The target is a cation transporter from Desulfovibrio, possibly a single domain of it.

Target sequence: MKALHLLKYVRSFVDGRVRIRHPALHDASVAALAEARMKTIAGVASVECNPVSGSVLITYDSKIIPKDRLFAIGEAWAVYLDKVKTGKAADVPEF

Starting minibinder sequence: NNKDVETEEGDQLAMKLIQKATKLVLEADKYGPFDEKGIERYLNSLLKIAKKYLSREGYKEFQNVILSAKEDFKKMGYDIILN

All structures and effects on binding described here come from computation, with no experiment behind them.

## Design 1: Y59F

Y59F ranks about the same as the starting design. Binder position 59 lies in helix 3, and neither tyrosine nor phenylalanine makes a lasting contact with the target there, so the hydroxyl appears to matter little to the interface. The starting design remains the parent, meaning the best design so far and the base for the next change.

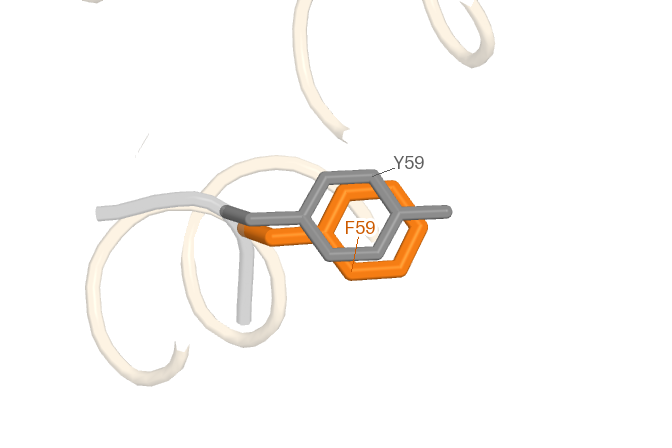
Y59F, with no target residue near enough to draw; close-ups show the old side chain in gray, the new one in orange and target residues in blue. Each close-up shows one of several predicted models, with close polar atoms joined by dashes; only those that persist from model to model count as bonds in the text.

## Design 2: N64T

N64T is predicted to impair binding severely. In the parent, N64 on helix 3 rests against target R11, while the variant cannot be placed reliably on the target. Threonine branches close to the backbone and lacks the amide, so it may meet the arginine less well. The parent keeps N64.

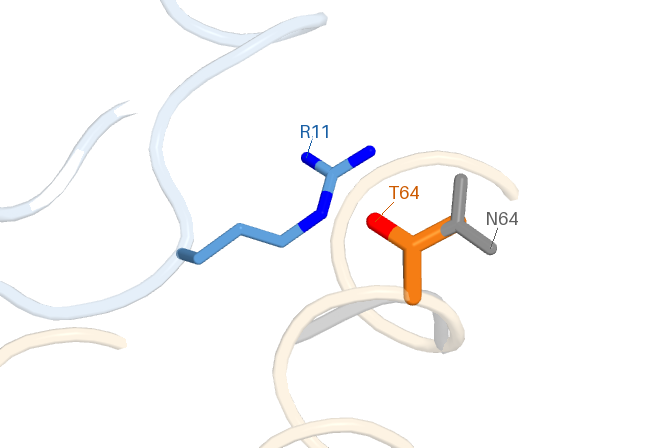
N64T laid onto the parent's pose, beside target R11.

## Design 3: E61Q + D72Q

The pair E61Q + D72Q ranks far worse than the parent and is dropped. Both changes remove a negative charge from helix 3, where E61 lies against target K8 and D72 forms a salt bridge with target R19. No dependable pose emerges for the variant. Weaker attraction to these basic residues is a plausible cause, but the effect cannot be divided between the two changes.

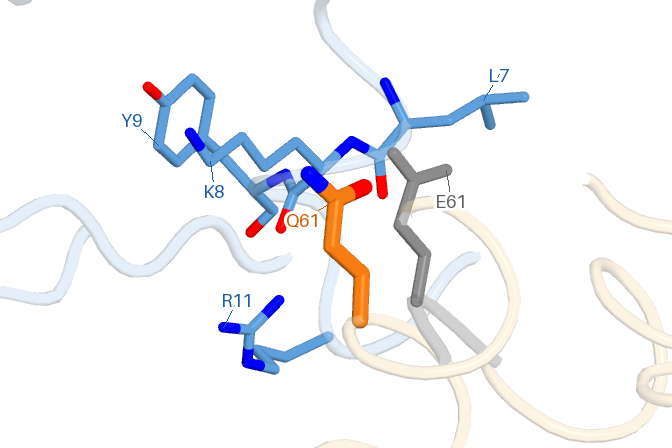
E61Q superimposed on the parent's pose, with target L7, K8, Y9 and R11.

## Design 4: E6V

E6V is expected to enhance affinity. Position 6 sits in a binder loop ahead of helix 1, and neither glutamate nor valine holds a consistent contact with the target, so the contacts do not explain the gain. The E6V design becomes the parent.

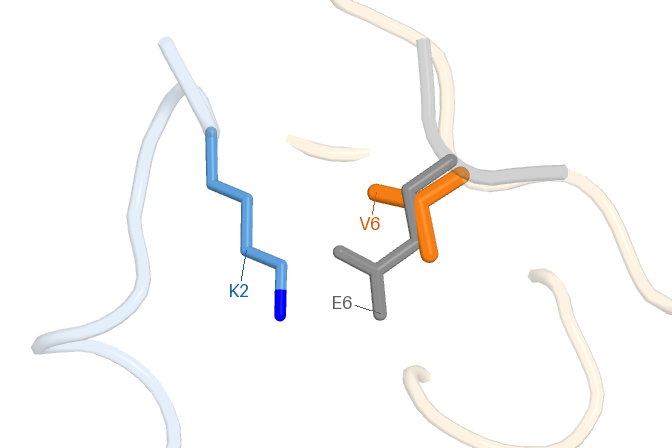
E6V, with target K2 nearby.

## Design 5: D72E

With D72E, the design ranks far worse. The parent's aspartate on helix 3 pairs with target R19, whereas the glutamate variant has no well-defined bound position. Because the charge is preserved and only a methylene is added, the salt bridge seems to depend on reach and geometry as well as charge. D72 stays.

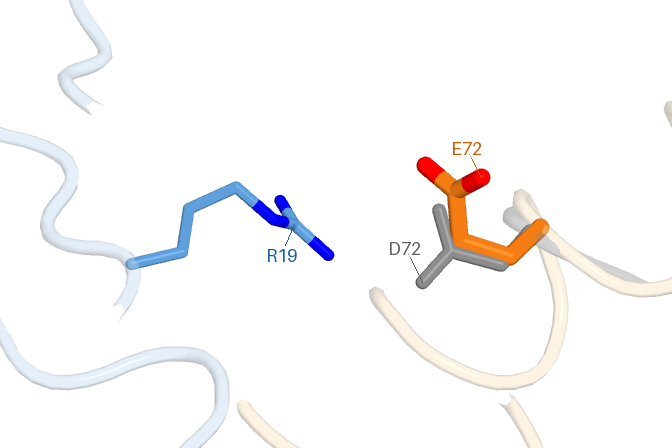
D72E overlaid on the parent's pose, next to target R19.

## Design 6: V65Y

V65Y is predicted to impair binding greatly and is not kept. The compact valine on helix 3 sits against target R11, whose long side chain offers a partly nonpolar surface. A tyrosine ring may be too bulky for that space, although the variant gives no trustworthy pose in which to check for crowding.

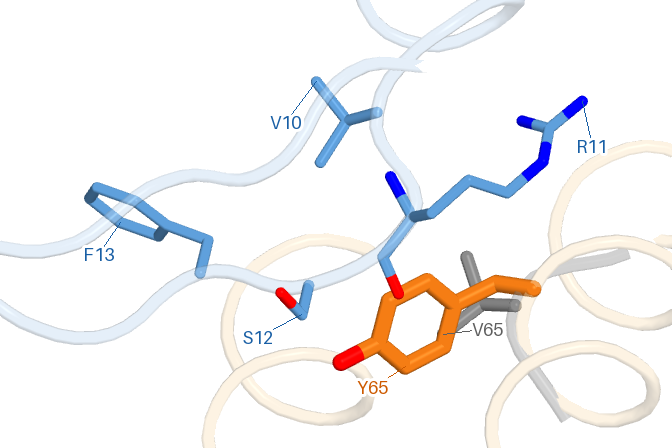
V65Y placed on the parent's pose, with target V10, R11, S12 and F13.

## Design 7: A14L + N64E

Together, A14L + N64E rank far worse, and neither is carried forward. In the parent, A14 on helix 1 only grazes target L7, and N64 contacts target R11. The variant's placement is uncertain. The larger leucine, the longer and charged glutamate, or both could be responsible. Putting an acid near an arginine evidently does not guarantee a better prediction.

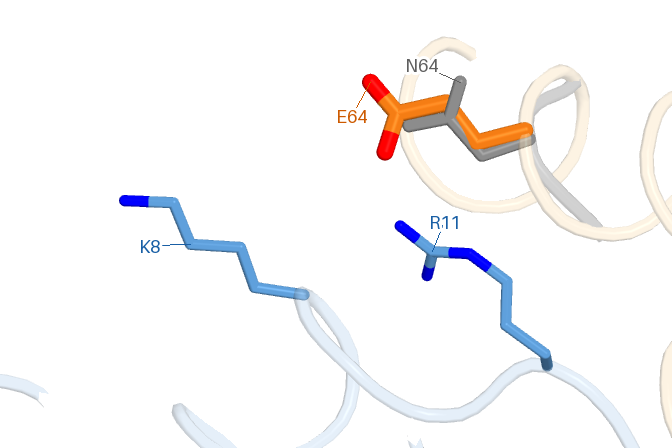
N64E mapped onto the parent's pose, near target K8 and R11.

## Design 8: N64S + E71D

N64S + E71D is expected to reduce affinity sharply. Both changes shorten side chains on helix 3. S64 only brushes target R11, which the asparagine lies against, and D71 loses the salt bridge that E71 makes with target R21.

Elsewhere, binder I18 loses target F13 and binder S68 loses target R11, while binder E8 gains a contact with target K2. The shorter residues probably fall short of the arginines, though their separate effects are unknown. The parent is unchanged.

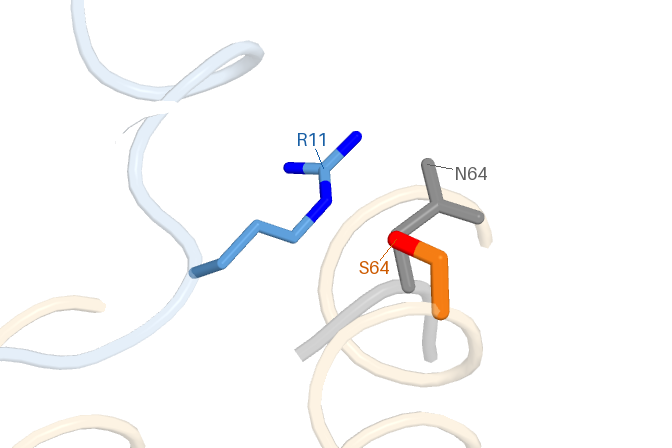
N64S beside target R11.

## Design 9: L26Q + V65A

The design carrying L26Q + V65A ranks far worse and is set aside. On helix 1, L26 makes a hydrophobic contact with target V14, which the polar Q26 hardly reaches. On helix 3, A65 still meets target R11, but has less surface to offer than valine.

New contacts appear between binder A14 and target L7 and between binder M15 and target L6. They apparently fail to make up for the nonpolar surface removed at one or both changed positions.

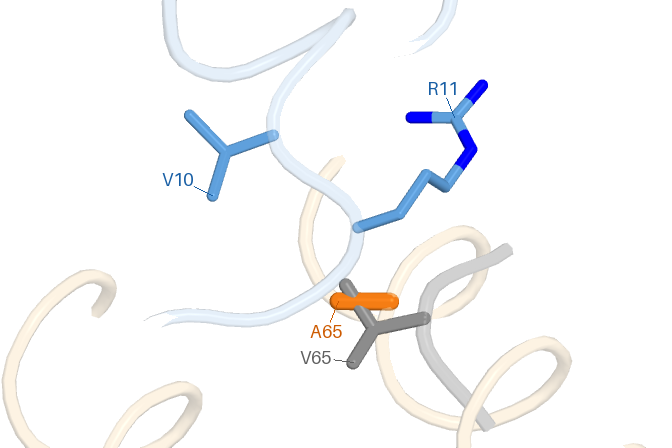
V65A, with target V10 and R11.

## Design 10: N64F

N64F is predicted to impair binding. The phenylalanine lies against target R11, as the asparagine does, but farther along helix 3 the salt bridge from E71 to target R21 disappears. The ring may shift the helix enough to preserve the local contact at the expense of a distant one. N64 is retained.

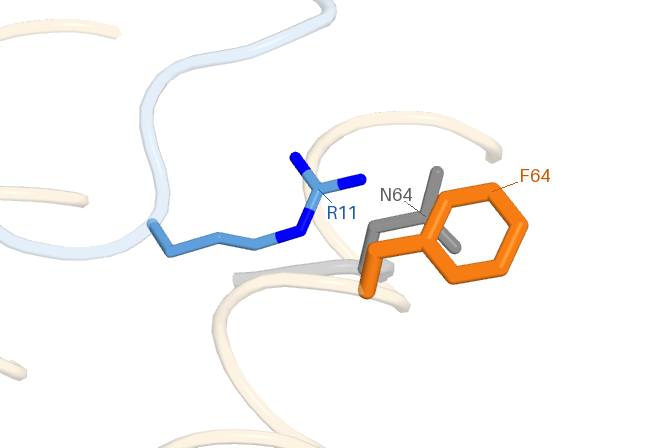
N64F next to target R11.

## Design 11: Q19D

Q19D ranks far worse than the parent and is discarded. Q19 on helix 1 rests against target F13, and the aspartate variant finds no convincing bound arrangement. A shorter, charged side chain is probably a poor partner for that aromatic residue, since shielding a carboxylate from water is costly without a compensating charge.

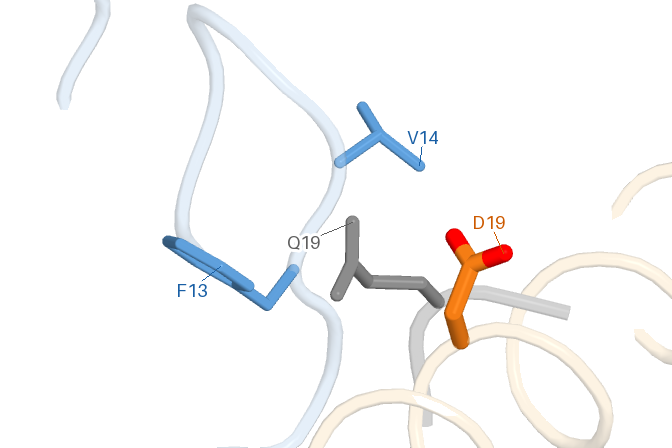
Q19D, with target F13 and V14.

## Design 12: N64T on the E6V parent

N64T, now made on the parent carrying V6, is again expected to reduce affinity greatly. This time the variant can be placed, and T64 makes only marginal contact with target R11. Since every replacement tried at position 64 ranks worse, alone or in a pair, asparagine seems to have a size and shape that suit this spot. It stays in place.

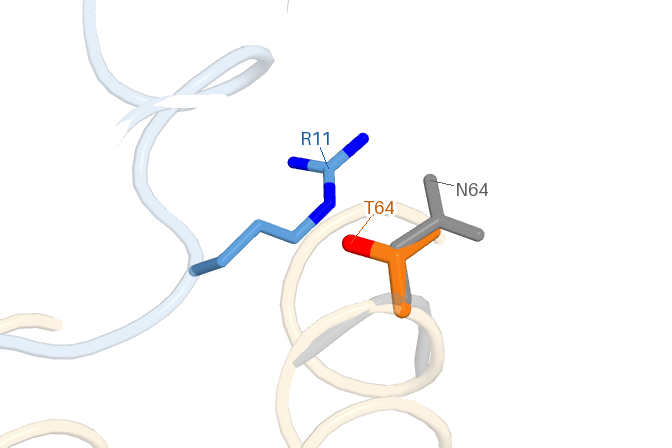
N64T alongside target R11.

## Design 13: L26Q

On its own, L26Q is predicted to impair binding severely. Both leucine and glutamine contact target V14 here, so the likely difference is chemical: a polar amide replaces a hydrocarbon tip against a nonpolar residue. This change alone could account for the result of design 9, which leaves the effect of V65A unresolved. The parent keeps L26.

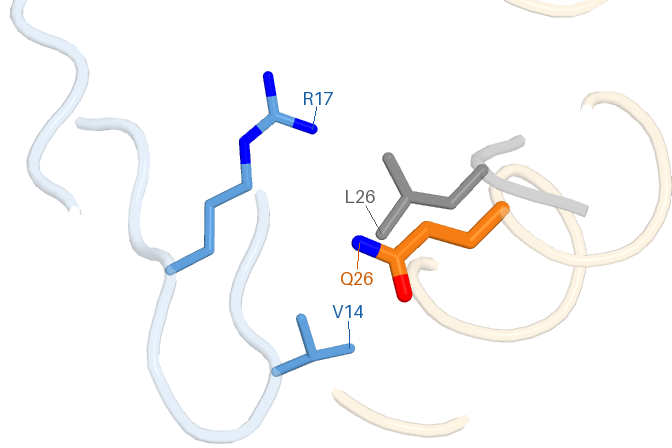
L26Q, with target V14 and R17.

## Design 14: M15I

M15I ranks better than the parent. From helix 1, methionine and isoleucine touch the same hydrophobic cluster of target L7, F13 and F71, so the contacts alone do not explain the difference. Isoleucine is less flexible and may fit the patch more snugly or give up less freedom in the complex. The parent now carries E6V + M15I.

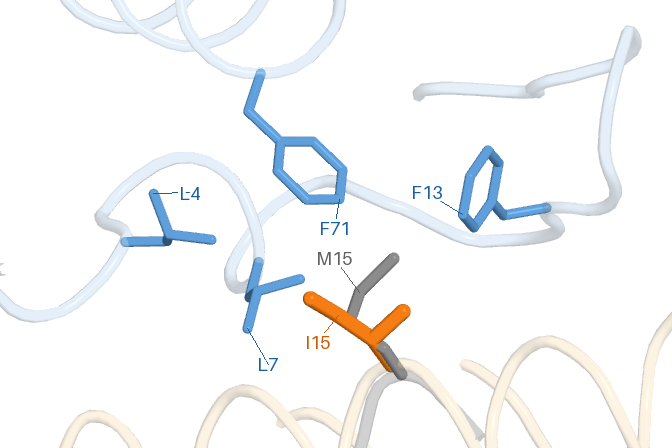
M15I among target L4, L7, F13 and F71.

## Design 15: D11E + L26Q

D11E + L26Q is expected to reduce affinity, and both changes are dropped. In the parent, D11 on helix 1 hydrogen bonds to the backbone of target L4 and lies against target L7. E11 keeps the hydrogen bond but contacts target A3 instead of L7, while Q26 still meets target V14.

L26Q is the natural suspect given design 13. The loss is smaller here, but the parent also differs, so D11E cannot be credited with softening it.

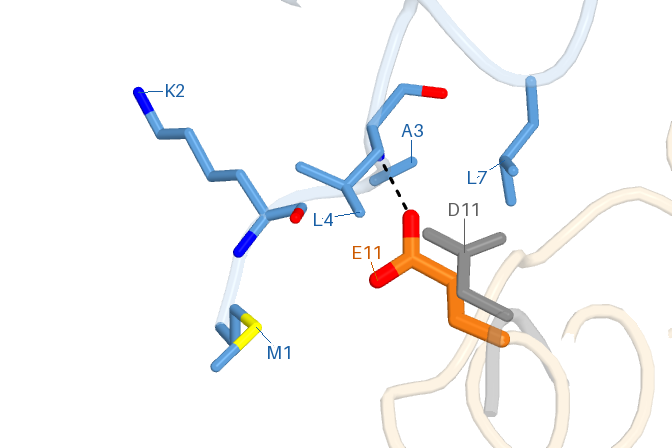
D11E, with target M1, K2, A3, L4 and L7.

## Design 16: I18W

With I18W, the design ranks far worse. The parent's isoleucine on helix 1 nestles against target V10, S12 and F13, and the tryptophan variant cannot be positioned with any certainty. The large indole probably does not fit where the helix approaches the target's strand so closely. I18 remains.

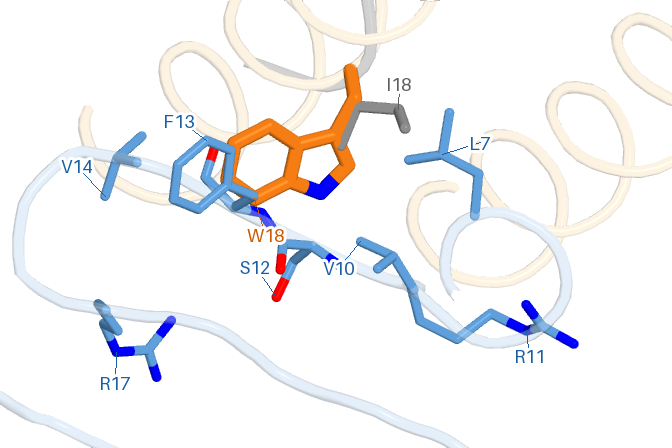
I18W set onto the parent's pose, with target residues including V10, S12 and F13.

## Design 17: D72Y

D72Y is predicted to impair binding greatly and is not adopted. Tyrosine removes the charge behind the salt bridge to target R19, and no reliable complex is obtained. Taken with D72E, this suggests that binder position 72 needs a side chain that is both short and acidic.

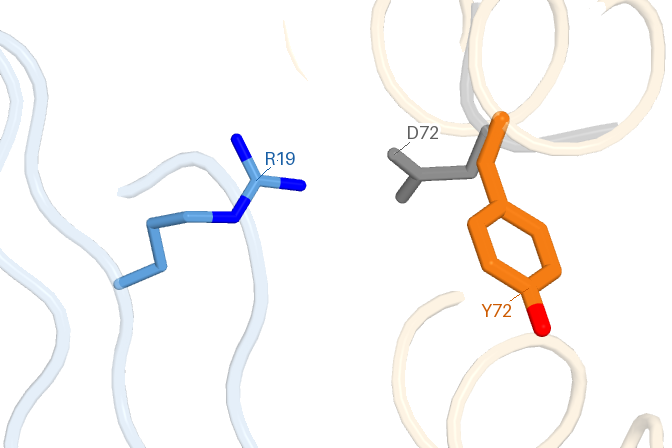
D72Y laid over the parent's pose, beside target R19.

## Design 18: D11I + E61I

D11I + E61I is expected to enhance affinity, and both changes are kept. On helix 1, I11 gives up the aspartate's hydrogen bond to the target L4 backbone and its contact with target L7, and rests against target M1. On helix 3, I61 retains the contact with target K8 and adds target L4 and L7.

Binder V6 and E57 now also reach target L4, while binder E8 loses its hydrogen bond and packing with target M1, and binder I18 loses target V10. More hydrophobic coverage around the target's N-terminal helix plausibly outweighs the lost hydrogen bonds, though neither change is tested alone.

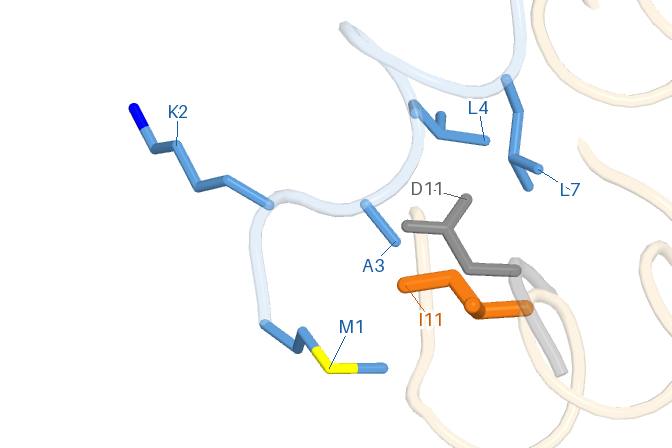
D11I, with target M1, K2, A3, L4 and L7.

## The best design and what the predictions favor

Design 18 is the best overall. It carries E6V + D11I + M15I + E61I, ranks far better than the start and has a confidently predicted interface.

Final sequence: NNKDVVTEEGIQLAIKLIQKATKLVLEADKYGPFDEKGIERYLNSLLKIAKKYLSREGYKIFQNVILSAKEDFKKMGYDIILN

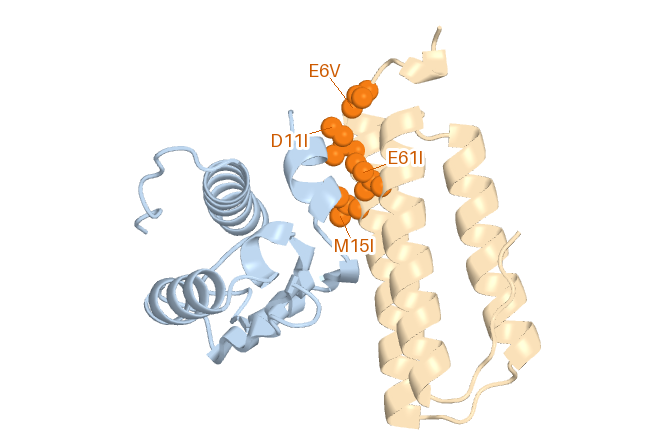
The final complex, with the target in pale blue, the binder in pale orange and the side chains from E6V + D11I + M15I + E61I as orange spheres.

Around the target's N-terminus and first helix, the predictions favor branched hydrophobic side chains. Binder I15 sits on target L7, F13 and F71, I11 meets target M1, I61 covers target L4, L7 and K8, and V6 reaches target L4. Single changes support V6 and I15, whereas I11 and I61 are supported only as a pair.

Along the target strand from S12 to V14, they favor uncharged residues of moderate size on helix 1. Binder I18 and Q19 contact target F13, and L26 provides a nonpolar surface for target V14 and R17. Binder T22, which is never varied, lies along this strand and hydrogen bonds to the F13 backbone.

Opposite the target's arginines, they favor keeping helix 3 as it starts. Binder N64, V65 and S68 surround target R11, with S68 also hydrogen bonding to target R19, and binder E71 and D72 form salt bridges with target R21 and R19 respectively. The predictions argue against large aromatics at binder positions 18 and 65, aspartate at 19, glutamine at 26, and replacing N64 or D72, even with something as similar as glutamate for aspartate.